The target is a bacterial Sel1 repeat family protein.

Target sequence: MTPEQFGKQEALPAGTPPSLAAMWHDKQNDWKAAHEAAQDDDSRDGAWVHAYLHRKEGDIGNAHYWYARAGKEPYAGSLDEEWCSITAVLLNR

Starting antibody Fv, numbered sequentially along each chain: VH: QVQLVQSGAEVKKPGSSVKVSCKASGGFSDDLYVSWVRQAPGQGLEYLGWITLTILKAKYNEKFKGRVTITADKSTSTAYMELSSLRSEDTAVYYCARWHVNEFPEYSKDYWGQGTMVTVSS VL: DVVMTQSPLSLPVTLGQPASISCRSSQSLLAGNGTNFLYWFQQRPGQSPRRLIYKASNRASGVPDRFSGSGSGTDFTLKISRVEAEDVGVYYCMQMLKAPHTFGQGTKLEIK

Predicted complex (target, then binder):
Amino acid sequence: MTPEQFGKQEALPAGTPPSLAAMWHDKQNDWKAAHEAAQDDDSRDGAWVHAYLHRKEGDIGNAHYWYARAGKEPYAGSLDEEWCSITAVLLNR
Amino acid sequence: QVQLVQSGAEVKKPGSSVKVSCKASGGFSDDLYVSWVRQAPGQGLEYLGWITLTILKAKYNEKFKGRVTITADKSTSTAYMELSSLRSEDTAVYYCARWHVNEFPEYSKDYWGQGTMVTVSS
Amino acid sequence: DVVMTQSPLSLPVTLGQPASISCRSSQSLLAGNGTNFLYWFQQRPGQSPRRLIYKASNRASGVPDRFSGSGSGTDFTLKISRVEAEDVGVYYCMQMLKAPHTFGQGTKLEIK
């Protein structure tokens, strides 16, 4: 499944991991639901999505904190490119 | 070249509201945010808050909670700041500024409006 | 809120001489990845502010190389290696690590 196919789903399957669920909610333009789902994930993937969501809201200092917790460099491309990049990785887990 | 043009000066009575506009000649893209800063006469700069253009989500300085609303309209490339329940200490020049979410060298230039004087007379 | 304290508040300088402005924050501005979220702005008389330095030590696009920033954690410095007449104005430090973003009080640079 591609990130584009995933983002176009009308609903999330049962058992979807919280970090991947956060990316789906973000694609639906529901930042709050995305952030809440990411908060439920204590893993490095959860931290990674958290960083992206803070970059998206313009909270750059907080985004850098979460990138560090995720073991990731701050993303250099557009927000849409980052969404695709993260979602592709999470779909292959 | 990007220019930010703000609405004109305003004189207001205490307890009223003011809405300042900030129009970007270069348009609004999703990788930008707009912030609002004020400067009382003879004083320093004070940050009011910002709005990200990607999700149109605003964040505020808690000092102003309940009194400040920041919005943007991507179709007109215009950001707005509304301050309610005005007090004499709200007399200031209000600036908008536009920034890129990425702080790499190619995105390191900020753009500022010319400022809007808001005078709250007693 | 993070309190930003500048020193000096008034800085008379002879043309061609160096200038140095100090900024101290009430808490560390050093993020977990080693980035300092400290910024310097210049406001010339009658003009809007402009960014000079981002992330403590990086010159913004179009800023002359006579401006430099240094420091880490809680103590930061803006230096002008050789002051020119166009450098007259007020200089502010600002932190962007914690909302709300906060400015120092400003340092007014004047030519003697």

All structures and binding effects described here are computed predictions, not laboratory measurements.

## Trial 1

The first variant carries heavy-chain Asp31→Thr + Lys57→Arg. Asp31 rests against target Ser78, while Lys57 lies against target Trp31 and forms a salt bridge with target Glu57. Predicted binding is reduced relative to the starting design, which remains the parent sequence. The variant cannot be placed reliably on the target, and the effects of the two substitutions cannot be separated.

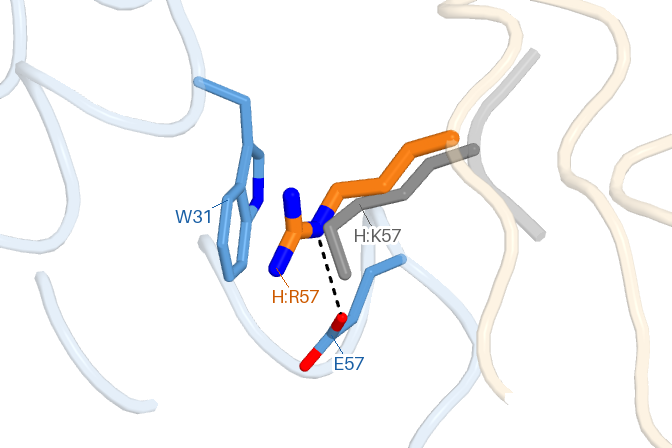
Heavy-chain Lys57→Arg beside target Trp31 and Glu57, with the old side chain gray, the new one orange and target residues blue. These views use one predicted model apiece and draw its polar contacts as dashes; the text goes by what most predictions agree on, which may be fewer bonds.

## Trial 2

Heavy-chain Ile55→Lys replaces a CDR-H2 side chain nestled against target Trp31, Lys56 and Glu57. Predicted affinity is far lower, and the parent sequence is kept. No dependable bound structure emerges. A charge is probably ill suited to a site bordered by an indole ring and the aliphatic parts of the neighboring side chains.

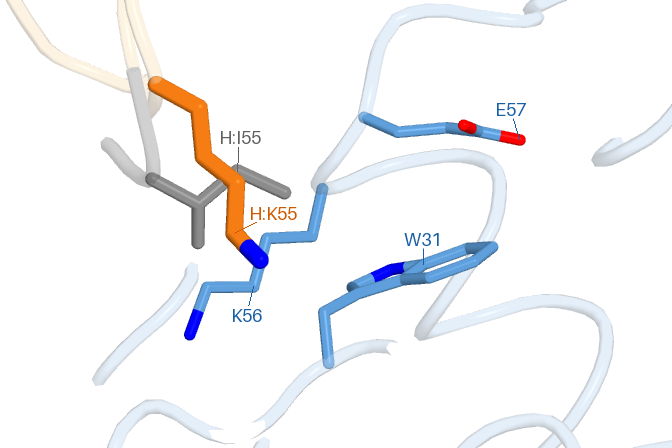
Heavy-chain Ile55→Lys with target Trp31, Lys56 and Glu57.

## Trial 3

This trial combines heavy-chain Asp31→His + light-chain Phe37→Ser. Asp31 contacts target Ser78, and Phe37 covers Ile60, Gly61 and His64 on a target helix. The pair is markedly inferior by the score and is dropped. Its binding geometry is uncertain. Loss of nonpolar cover on the helix is a plausible cause, although the histidine may also contribute.

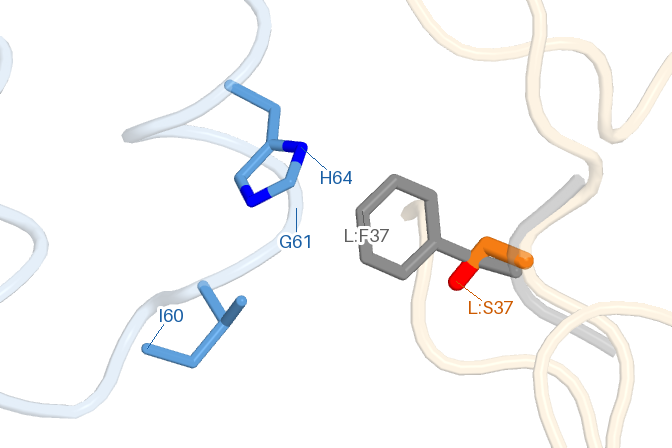
Light-chain Phe37→Ser, overlaid on the parent's pose, with target Ile60, Gly61 and His64.

## Trial 4

Heavy-chain Val101→Ser alters a CDR-H3 residue that only grazes target Arg55 and Ile60. Predicted binding is essentially unchanged, so valine stays. Ser101 hydrogen-bonds through its backbone to target Arg55 and contacts target Leu79. Heavy-chain Tyr33 gains a hydrogen bond to the target Arg55 backbone, while heavy-chain Asn102 loses its bond to the target Ala76 backbone. These changes may offset each other.

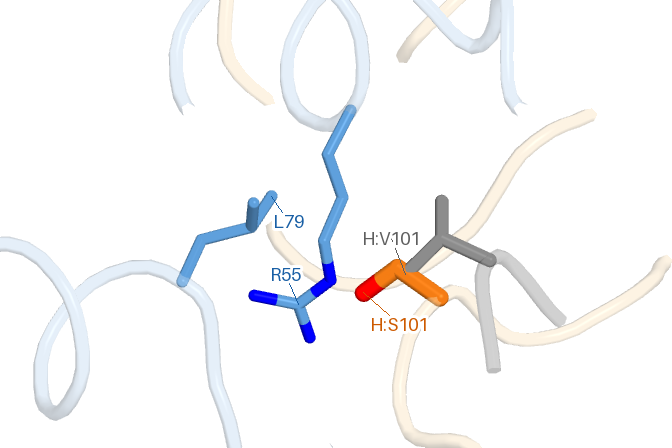
Heavy-chain Val101→Ser near target Arg55 and Leu79.

## Trial 5

Light-chain Asn33→Asp + Ala99→Pro changes CDR-L1 and CDR-L3 together. Asn33 hydrogen-bonds to target His64, whereas Ala99 has no consistent contact. The pair is expected to enhance affinity and enters the parent sequence. Asp33 keeps the hydrogen bond and also presses against His64. Pro99 brushes target Asp59, which loses contact with heavy-chain Trp50. A carboxylate may suit the imidazole better, and proline may stiffen its loop, but neither effect is isolated.

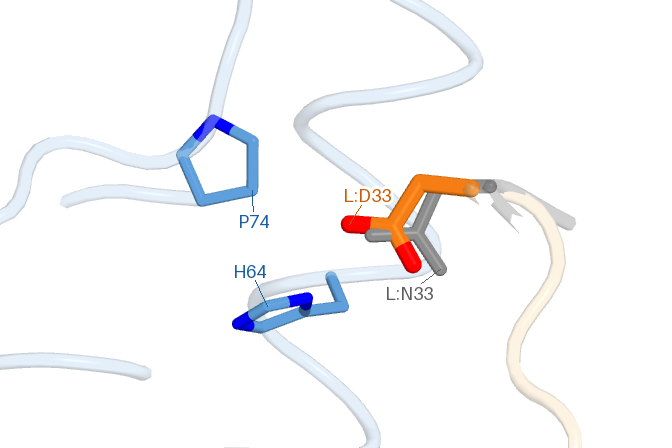
Light-chain Asn33→Asp with target His64 and Pro74.

## Trial 6

In heavy-chain Thr54→Ser + Trp99→Arg, the outgoing threonine touches target Lys56 and Leu79, and the tryptophan has no stable target partner. Predicted affinity is higher, and both substitutions are carried forward. Ser54 retains only the Lys56 contact, and Arg99 just reaches target Gly58 and Ile60. Heavy-chain Tyr33 now meets target Ile60, and heavy-chain Thr52 hydrogen-bonds to the backbone of target Lys56 and Glu57. Either substitution, or both, may let these neighbors settle closer.

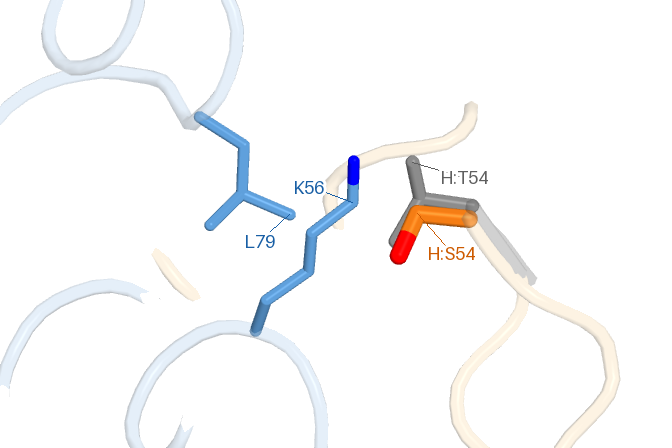
Heavy-chain Thr54→Ser beside target Lys56 and Leu79.

## Trial 7

Heavy-chain Glu103→Gly removes the side chain of a CDR-H3 residue whose backbone hydrogen-bonds to that of target Ala76. Predicted binding is greatly reduced, and glutamate is retained. Gly103 makes no persistent contact, and heavy-chain Thr52 loses its bond to target Glu57, although heavy-chain Lys59 gains a salt bridge with target Asp59. Glycine may make the loop too flexible to hold its binding shape.

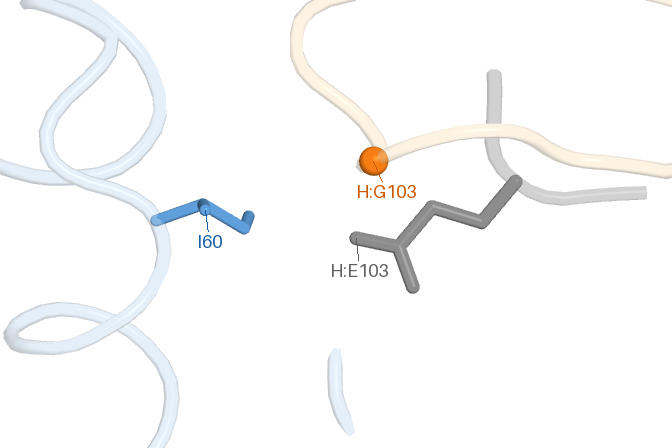
Heavy-chain Glu103→Gly, with the parent overlaid on the new pose and target Ile60 drawn.

## Trial 8

Heavy-chain Ser54→Ala deletes the hydroxyl of a residue lying against target Lys56. Predicted affinity is about the same, and the parent sequence stands. Alanine preserves the contact, suggesting that the hydroxyl is dispensable. Heavy-chain Thr52 loses its bonds to the backbone of target Lys56 and Glu57, and the contacts do not explain why this costs so little.

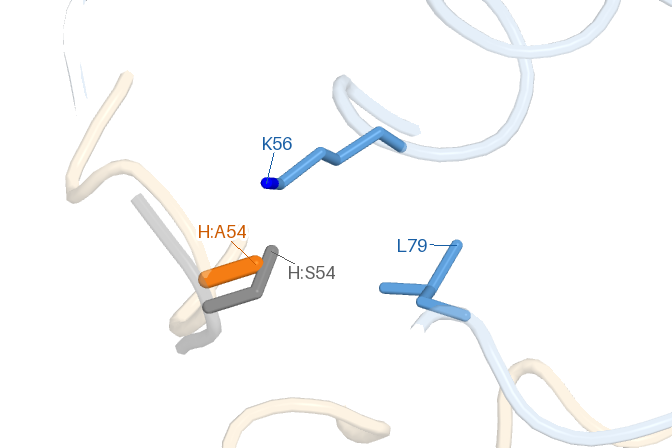
Heavy-chain Ser54→Ala with target Lys56 and Leu79.

## Trial 9

Light-chain Phe37→Leu exchanges the ring spanning target Ile60, Gly61 and His64 for a smaller aliphatic group. The variant is superior by the score and becomes the parent sequence. Leu37 contacts only Ile60, but His64 gains a hydrogen bond with heavy-chain Glu103 and a contact with light-chain Ala31. Glu103 gives up its backbone bond to target Ala76, and heavy-chain Asn102 leaves target Gly77. Leucine probably preserves the useful hydrophobic contact while opening His64 to other partners.

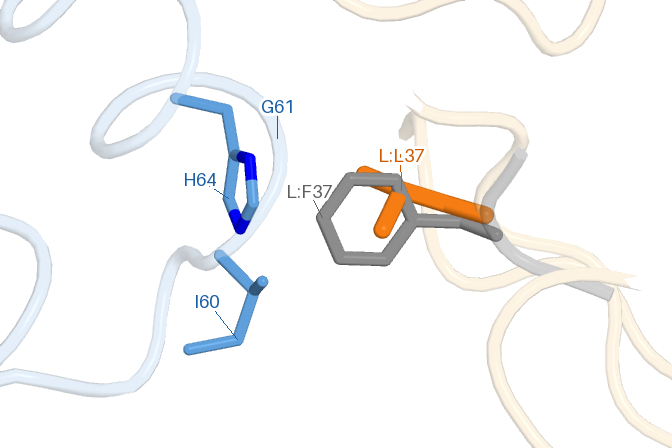
Light-chain Phe37→Leu near target Ile60, Gly61 and His64.

## Trial 10

Heavy-chain Val101→Ile enlarges a residue that, in the current parent sequence, touches target Leu79 and hydrogen-bonds through its backbone to target Arg55. The substitution is expected to reduce affinity and is not kept. Ile101 touches both residues but lacks the hydrogen bond. Heavy-chain Asn102 gains bonds to target Arg55 and Ala76, yet heavy-chain Tyr33 parts from target Ile60, and heavy-chain Asp30 approaches the like-charged target Asp80. The added bulk may shift the binder unfavorably.

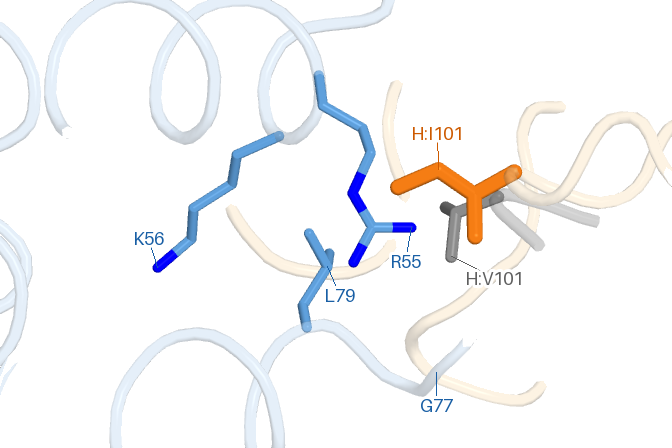
Heavy-chain Val101→Ile among target Arg55, Lys56, Gly77 and Leu79.

## Trial 11

Heavy-chain Tyr33→Gln replaces a CDR-H1 aromatic that hydrogen-bonds to the target Arg55 backbone and lies over target Gly58 and Ile60. Predicted affinity is lower, so tyrosine remains. Gln33 only skims target Arg55, Glu57 and Gly58. Heavy-chain Thr52 loses its bond to target Lys56, and heavy-chain Lys57 separates from target Trp31. New packing by heavy-chain Ser54 and Glu103 apparently does not compensate.

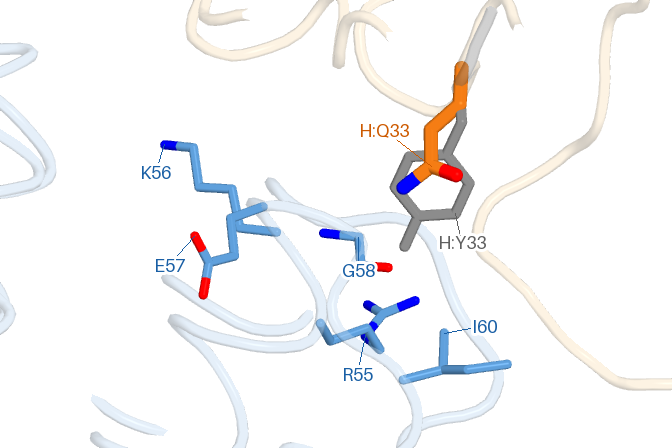
Heavy-chain Tyr33→Gln with target Arg55 through Gly58 and Ile60.

## Trial 12

Heavy-chain Tyr33→Val puts a short, branched side chain in place of the same ring, which meets target Arg55, Gly58 and Ile60. Predicted binding is roughly unchanged, and the parent sequence is retained. Val33 scarcely reaches Gly58, and heavy-chain Thr52 loses its bond to target Glu57. However, heavy-chain Ser54 and Arg99 gain hydrogen bonds to the backbone of target Lys56 and Gly58, respectively. These bonds, not gained with glutamine, may make up for the missing tyrosine.

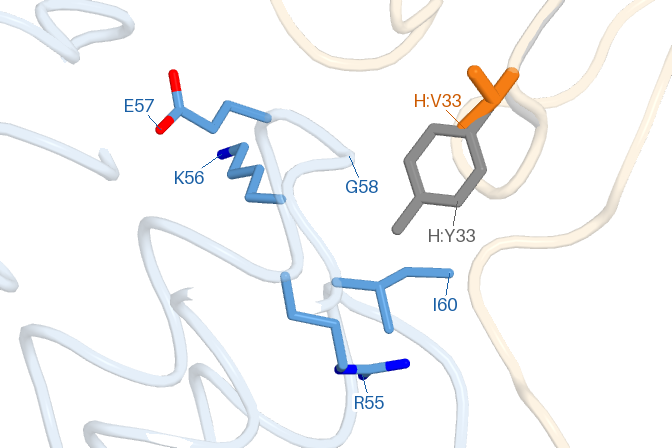
Heavy-chain Tyr33→Val with target Arg55 through Gly58 and Ile60.

## Trial 13

Heavy-chain Ile55→Glu introduces an acid where isoleucine meets target Trp31, Lys56 and Glu57. This variant is inferior by the score and is set aside. Glu55 still touches Trp31 and Lys56 but sits near the negative charge of target Asp26. Heavy-chain Thr52 also loses its bonds to the target backbone. Repulsion may contribute, but the result with lysine suggests a broader preference for a nonpolar residue.

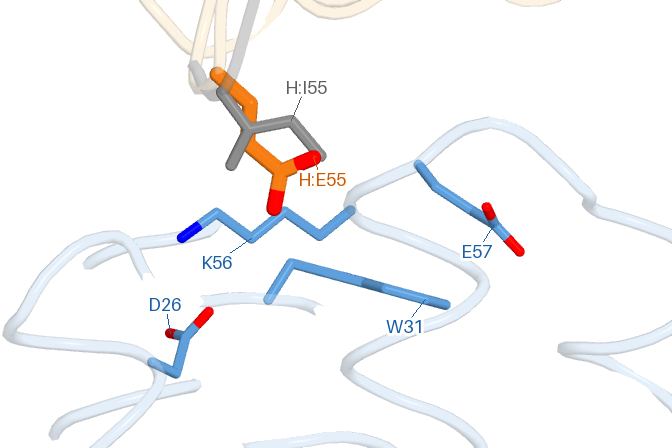
Heavy-chain Ile55→Glu near target Asp26, Trp31, Lys56 and Glu57.

## Trial 14

Heavy-chain Trp50→Lys replaces an indole that hydrogen-bonds to the target Glu57 backbone and rests on target Gly58. Predicted affinity is much lower, and tryptophan stays. Lys50 touches Gly58 and bonds to its backbone instead. Heavy-chain Ser54 and Asn102 gain bonds to the target backbone, but heavy-chain Thr52 loses its own, and heavy-chain Tyr33 leaves target Ile60. A flexible, charged chain probably cannot reproduce the fit of a flat ring over glycine.

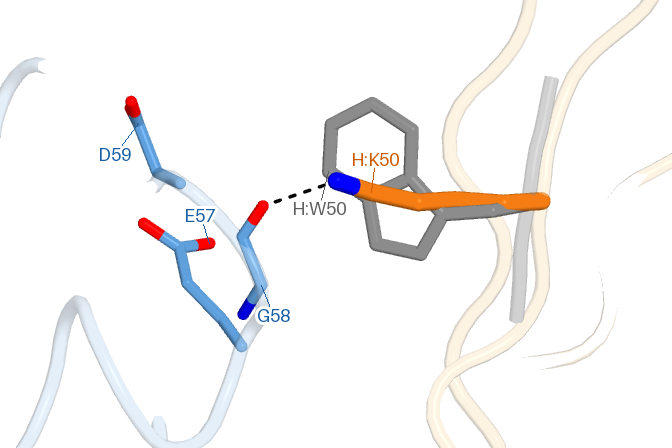
Heavy-chain Trp50→Lys beside target Glu57, Gly58 and Asp59.

## Trial 15

Heavy-chain Phe104→Ser shrinks a CDR-H3 side chain that leans on Ala76 in a target loop. Predicted binding is improved, and serine joins the parent sequence. Ser104 has only marginal contact with Ala76, but heavy-chain Asn102 now sits against that residue, while heavy-chain Tyr33 loses contact with target Ile60. Removing the ring may let CDR-H3 fit the loop more comfortably, though the contacts alone do not account for the gain.

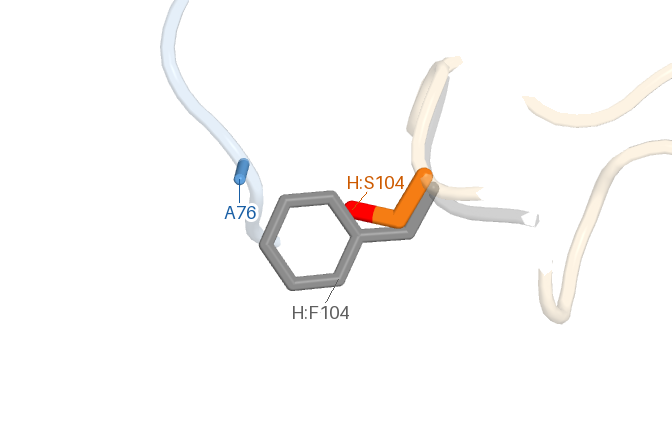
Heavy-chain Phe104→Ser with target Ala76.

## Trial 16

Heavy-chain Arg99→Val + Ser104→Tyr changes residues in light contact with the target, Arg99 at Gly58 and Ile60, and Ser104 at Ala76. The combination is expected to reduce affinity and is not adopted. Val99 has no steady contact, and Tyr104 takes over from heavy-chain Asn102 against Ala76. Heavy-chain Val101 and Thr52 lose their hydrogen bonds to target Arg55 and Glu57, respectively. A penalty for an aromatic at position 104 would agree with the preceding trial, but losing arginine could matter as well.

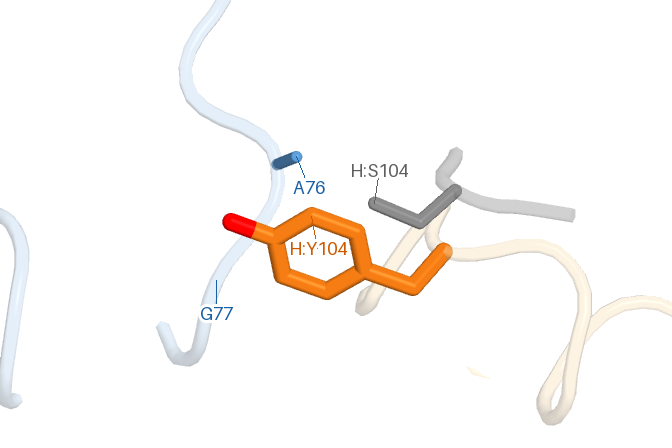
Heavy-chain Ser104→Tyr near target Ala76 and Gly77.

## Final design and target preferences

The best design is that of trial 15, with predicted affinity far higher than at the start. It carries heavy-chain Thr54→Ser + Trp99→Arg + Phe104→Ser and light-chain Asn33→Asp + Phe37→Leu + Ala99→Pro, and its interface is modelled with confidence.

Final sequence: VH: QVQLVQSGAEVKKPGSSVKVSCKASGGFSDDLYVSWVRQAPGQGLEYLGWITLSILKAKYNEKFKGRVTITADKSTSTAYMELSSLRSEDTAVYYCARRHVNESPEYSKDYWGQGTMVTVSS VL: DVVMTQSPLSLPVTLGQPASISCRSSQSLLAGDGTNLLYWFQQRPGQSPRRLIYKASNRASGVPDRFSGSGSGTDFTLKISRVEAEDVGVYYCMQMLKPPHTFGQGTKLEIK

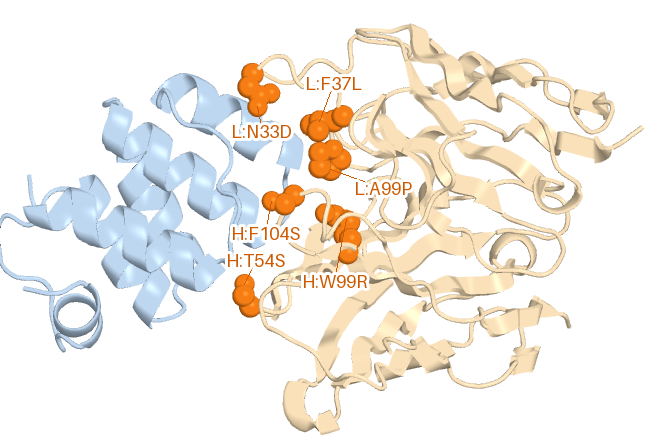
The final complex, with the target pale blue, the binder pale orange and side chains that differ from the start as orange spheres.

The predictions favor a binder that engages the target backbone from Arg55 to Gly58. Heavy-chain Trp50 supplies a flat ring and a hydrogen-bond donor, supported by heavy-chain Thr52 and Tyr33, although valine is tolerated at 33. Nonpolar heavy-chain Ile55 suits target Trp31, and heavy-chain Lys57 and Lys59 pair with target Glu57. On the adjacent helix, target Ile60 is best served by a medium-sized hydrophobic residue at light-chain 37, while target His64 takes hydrogen bonds with acidic light-chain Asp33 and heavy-chain Glu103.

The predictions also favor compact side chains at heavy-chain 54, 101 and 104. In the heavy chain, they disfavor lysine at 50, either charge at 55, glutamine at 33, isoleucine at 101, glycine at 103 and probably aromatic bulk at 104.